Scientist: The site on MepB protein mixes charged side chains with aromatic ones and exposed backbone, so a binder has to reconcile charge, shape and hydrogen bonding on one surface.

The target sequence is: MNDSLILTKGIVKTITNESIQYVEEENQNKEYEGVRFSIGHRTYRSRLAKRTPKKIGYFVAFWEKSTTGKNQAYQYDSSPDKLIISIIDEERKGQFIFQKEILLEKGILRSTTTKGKMGIRVYPSWETSLNKTALNTQNWQKPYFFEYSNDRNRAKIKELYA

The starting minibinder, 85 residues long, is: SVREFRASLEALYDALRELLSPKNGPLLSDEALQAVREAIAAARAILDLETEEAMRRKLEGINQERFMAYLFMVMFDAEEELDSQ

Colleague: All the structures and outcomes here come from computational prediction, with no experimental check. At the start, the binder meets the target through helix 1, helix 4 and the loop leading into helix 4.

Scientist: What happens with E to D at position 81, in helix 4?

Colleague: That mutant ranks far lower than the start. Binder E81 only grazes target T133, and the shorter aspartate has no lasting contact. The binder shifts, losing hydrogen bonds to the target backbone at N29 and N71. So faint an original contact hardly explains so large a drop.

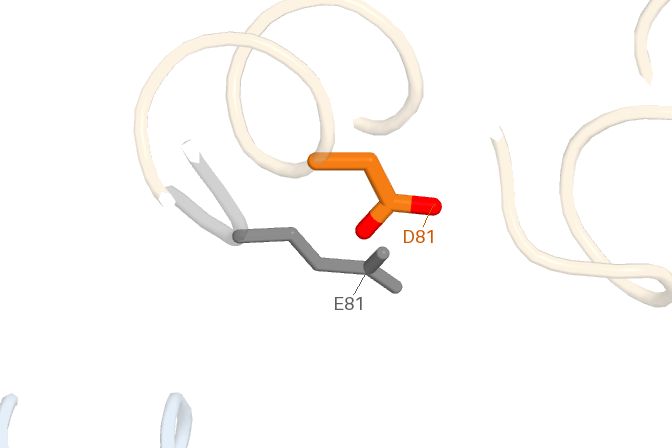
E to D at position 81, with no target residue near enough to draw; close-ups show old side chains in gray, new ones in orange and target residues in blue. Throughout, dashed lines are the polar contacts of just the one model drawn; a bond that most other predictions lack is treated as absent in the text.

Scientist: How about N to D at position 63 with E to D at position 79?

Colleague: The pair is computed to be strongly unfavorable against the start. In the binder's loop, N63 hydrogen bonds to target E31, whereas D63 sets one negative charge beside another. On helix 4, shortening E79 removes its salt bridge to target K117. Either edit could be costly, and their shares can't be separated.

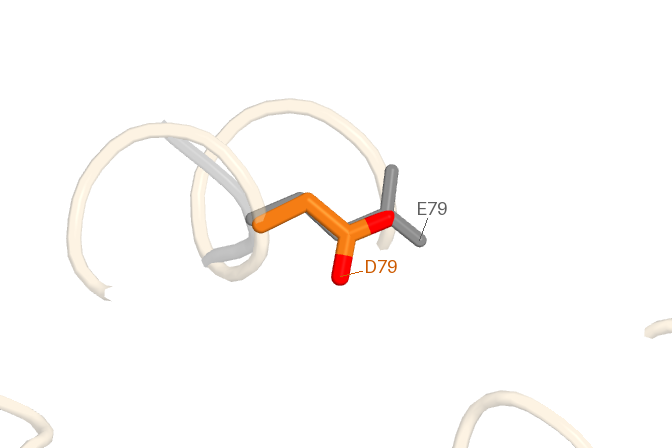
E to D at position 79, with the old binder overlaid on the new pose and no target residue near enough to draw.

Scientist: And A to D at position 11, in helix 1?

Colleague: It ranks higher than the start and becomes the current lead. The alanine has no consistent partner, while the aspartate forms a salt bridge with target K70. Nearby, binder S8 also settles against target N71. The gain probably comes from giving an idle position a charge that complements the lysine.

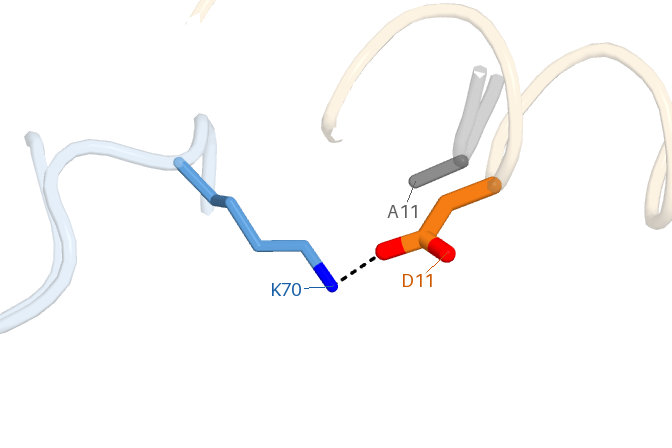
A to D at position 11, with target K70.

Scientist: What of A to R at position 7 plus S to A at position 8?

Colleague: This mutant is predicted to bind more weakly than the current lead. Binder A7 rests against target K70, but arginine finds no stable contact, perhaps because both side chains are positive. Removing the hydroxyl of binder S8 costs its hydrogen bonds to target N71, which alanine only brushes. Both helix 1 edits may contribute.

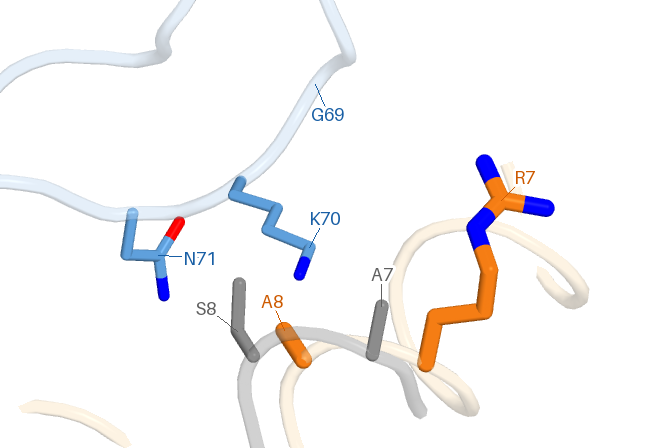
A to R at position 7 and S to A at position 8, with target G69, K70 and N71.

Scientist: In helix 4, how does M to R at position 73 fare with F to D at position 76?

Colleague: Together they rank lower than the current lead. Binder M73 lies against target T52, F59 and R121. Arginine keeps the first two contacts but brings its positive charge close to R121. Binder F76 packs against target K117, I120 and R121, and aspartate exchanges that for a hydrogen bond to the backbone of target G119. Repulsion at position 73 is plausible, but isn't isolated here.

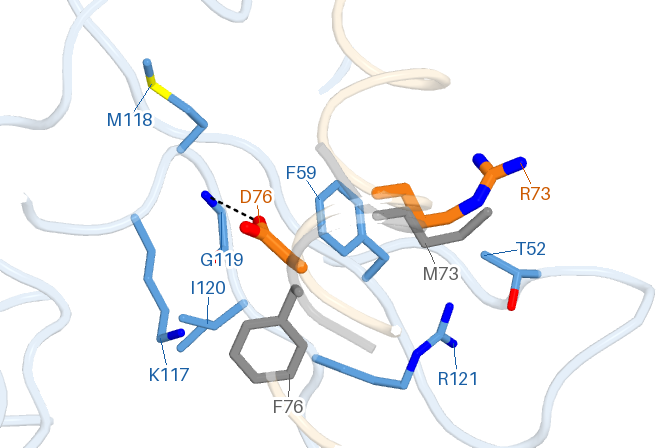
M to R at position 73 and F to D at position 76, with target residues including T52, F59, G119 and R121.

Scientist: What does E to H at position 4 do?

Colleague: It is computed to be unfavorable relative to the current lead. Both residues sit against target G69 from helix 1, but histidine replaces a salt bridge to target K65 with a hydrogen bond to the backbone of target T68. A mostly neutral ring may suit that spot less than an acid. Helix 4 gains packing on target W63, apparently without making up the difference.

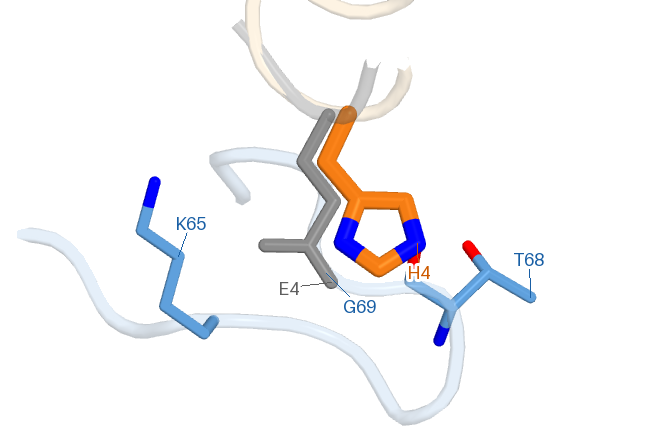
E to H at position 4, with target K65, T68 and G69.

Scientist: And F to N at position 76?

Colleague: The mutant is predicted to bind more tightly, so the current lead now carries D11 and N76. Asparagine keeps contact with target I120 while giving up K117 and R121. Elsewhere, binder E65, M68 and A69 close onto target W63, though some contacts go, including the salt bridge from binder E4 to target K65. A smaller, neutral side chain may let helix 4 seat more comfortably.

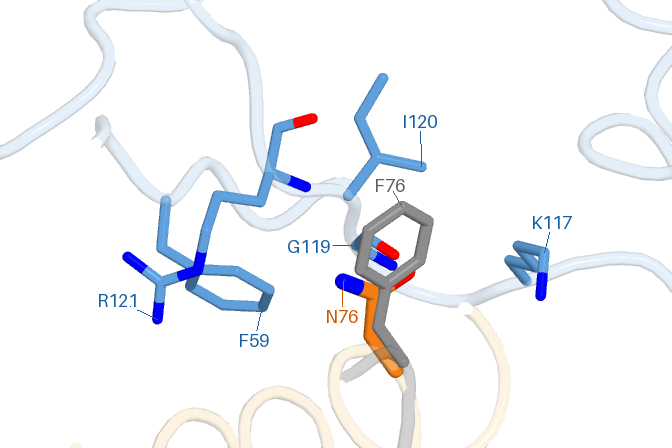
F to N at position 76, with target F59, K117, G119, I120 and R121.

Scientist: What about E to Y at position 4 alongside D to Q at position 77?

Colleague: That combination ranks far below the current lead. Tyrosine touches target G69 just as glutamate does. On helix 4, glutamine stays against target K55 but lacks the charge for the aspartate's salt bridge to target R121. Some packing on target W63 and Y32 also disappears. The lost salt bridge is a likely cause, although the tyrosine could matter too.

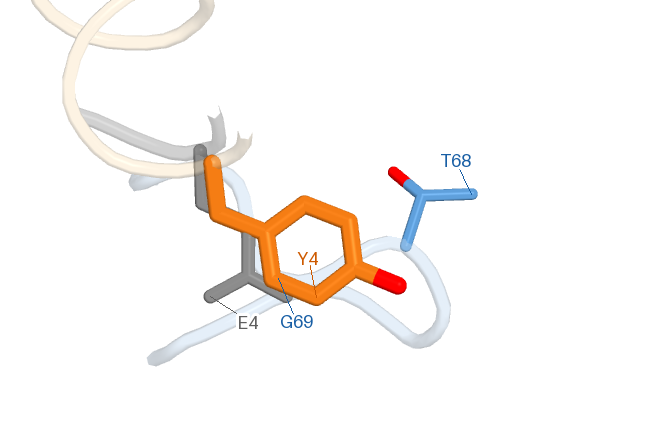
E to Y at position 4, with target T68 and G69.

Scientist: How does N to D at position 76 compare?

Colleague: Predicted binding is weaker than for the current lead. Contact with target I120 gives way to a hydrogen bond with the backbone of target G119, and binder E79 loses its salt bridge to target K117. Asparagine and aspartate are nearly the same size, which suggests that charge is the trouble, perhaps through the cost of stripping water from a carboxylate.

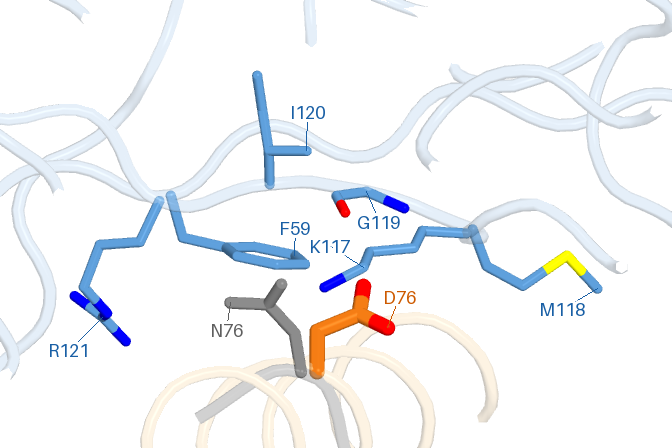
N to D at position 76, with target residues including K117, G119 and I120.

Scientist: And A to E at position 45 with M to F at position 68?

Colleague: The ranking is essentially unchanged, and neither edit is kept. Position 45, in helix 2, has no lasting target contact with either residue. Binder M68 leans on target W63, whereas phenylalanine only skims target N71, and binder A69 comes off W63 as well. The contacts don't explain why those losses go unpenalized.

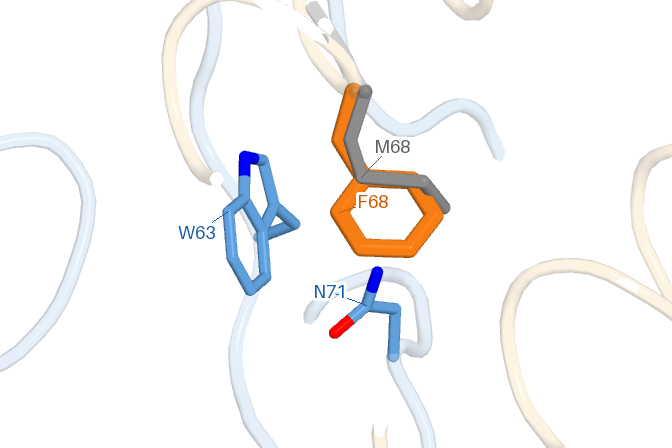
M to F at position 68, with target W63 and N71.

Scientist: What follows from D to N at position 77?

Colleague: It is computed to be highly unfavorable against the current lead. Asparagine still lies against target K55, but the salt bridge to target R121 becomes an ordinary hydrogen bond. Binder M68 and A69 also leave target W63. Since the side chain's shape scarcely changes, the negative charge appears to be what matters.

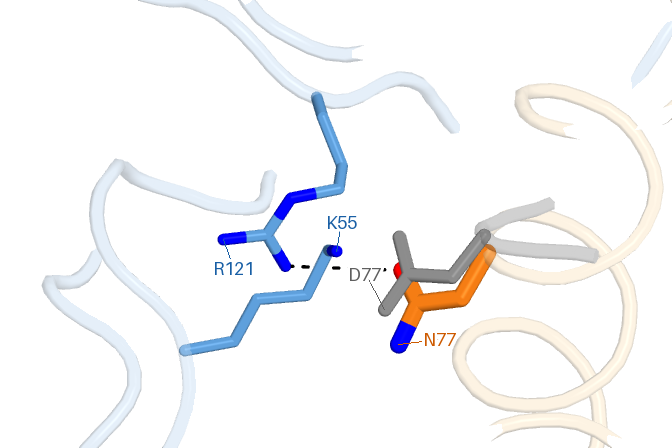
D to N at position 77, with target K55 and R121.

Scientist: How about F to Y at position 72 with M to Q at position 75?

Colleague: This mutant ranks higher, and both helix 4 edits join the current lead. Tyrosine preserves the ring's packing against target W63 and M118, and turns a packing contact with target N71 into a hydrogen bond. Binder M75 has no regular partner, and glutamine just reaches target K115. The added hydroxyl is an appealing explanation, but neither edit is assessed alone.

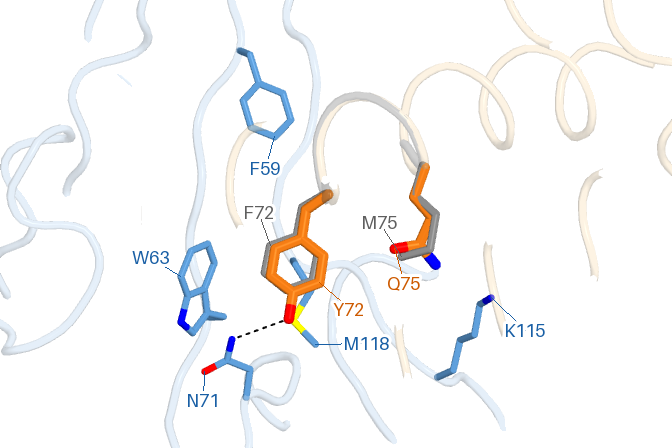
F to Y at position 72 and M to Q at position 75, with target F59, W63, N71, K115 and M118.

Scientist: And D to E at position 11?

Colleague: It ranks about level with the current lead, so D11 stays. Glutamate keeps the salt bridge to target K70, though not the aspartate's packing against it. Charge seems to count for more than length here.

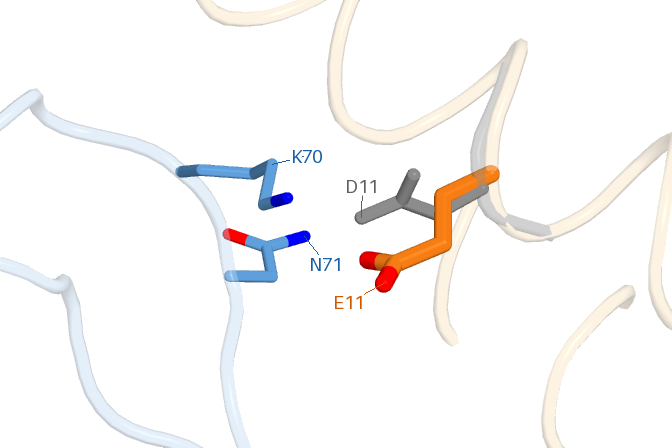
D to E at position 11, with target K70 and N71.

Scientist: What happens with E to L at position 65?

Colleague: The mutant is predicted to bind far more weakly than the current lead. Binder E65, early in helix 4, hydrogen bonds to the backbone of target N29 and rests on target W63. A leucine side chain can't form that bond, which may remove an anchor. The mutant's placement is too uncertain to describe its contacts.

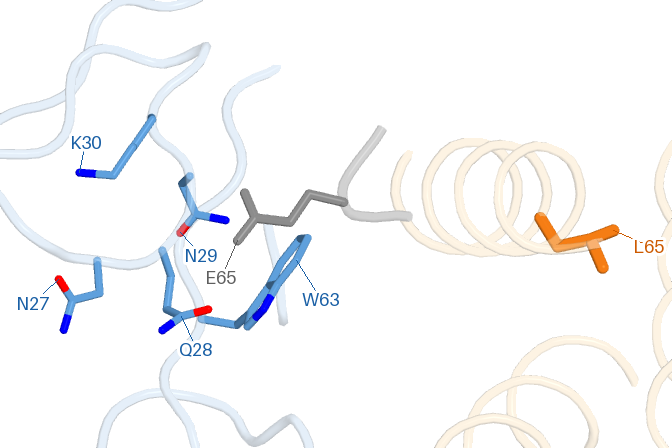
E to L at position 65, with the mutant overlaid on the earlier design's pose beside target N27, Q28, N29, K30 and W63.

Scientist: And D to A at position 77?

Colleague: It ranks far lower than the current lead. Alanine still touches target K55 but can't pair with target R121. The binder moves, with its P26 and L27 meeting target K54 and K55 while helix 1 loses contacts with target G69, K70 and N71. As with asparagine and glutamine, the missing charge is the likely problem.

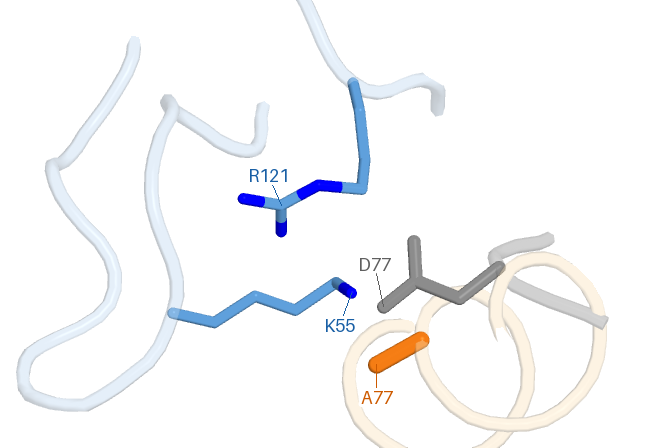
D to A at position 77, with target K55 and R121.

Scientist: Which design comes out best overall?

Colleague: The one combining A to D at position 11, F to Y at position 72, M to Q at position 75 and F to N at position 76. It ranks far higher than the start, and its interface is predicted with confidence.

Its sequence is: SVREFRASLEDLYDALRELLSPKNGPLLSDEALQAVREAIAAARAILDLETEEAMRRKLEGINQERFMAYLYMVQNDAEEELDSQ

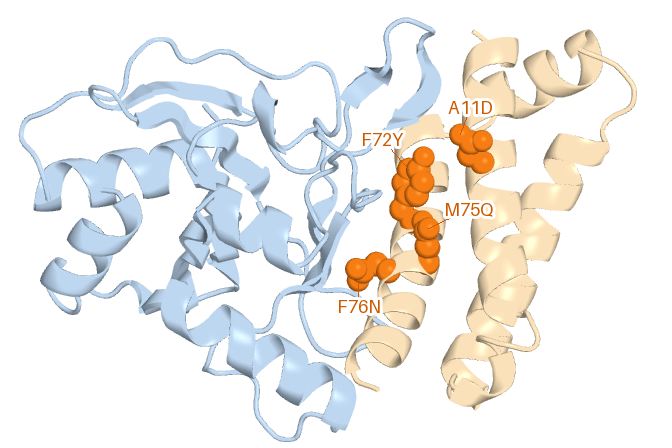
The whole final complex, with the target in pale blue, the binder in pale orange and side chains that differ from the start as orange spheres.

Scientist: So what does this target want from a binder?

Colleague: The predictions favor acids facing the target's basic residues, most clearly binder D77 at R121, and either D or E at position 11 beside target K70. They also favor keeping binder E65 against the target backbone, along with E4 and, for less clear reasons, E81. Position 76 does best with small, neutral asparagine. Paired edits give more tentative support to binder Y72 against target W63 and N71, and to retaining binder A7, S8, N63, M73 and E79.

The predictions argue against neutralizing position 77, putting leucine at 65, shortening the acid at 81 and, probably, placing like charges beside target E31 or R121. Nor do they reward acid everywhere: aspartate is favored at position 77, where it has a charged partner, and disfavored next door at 76.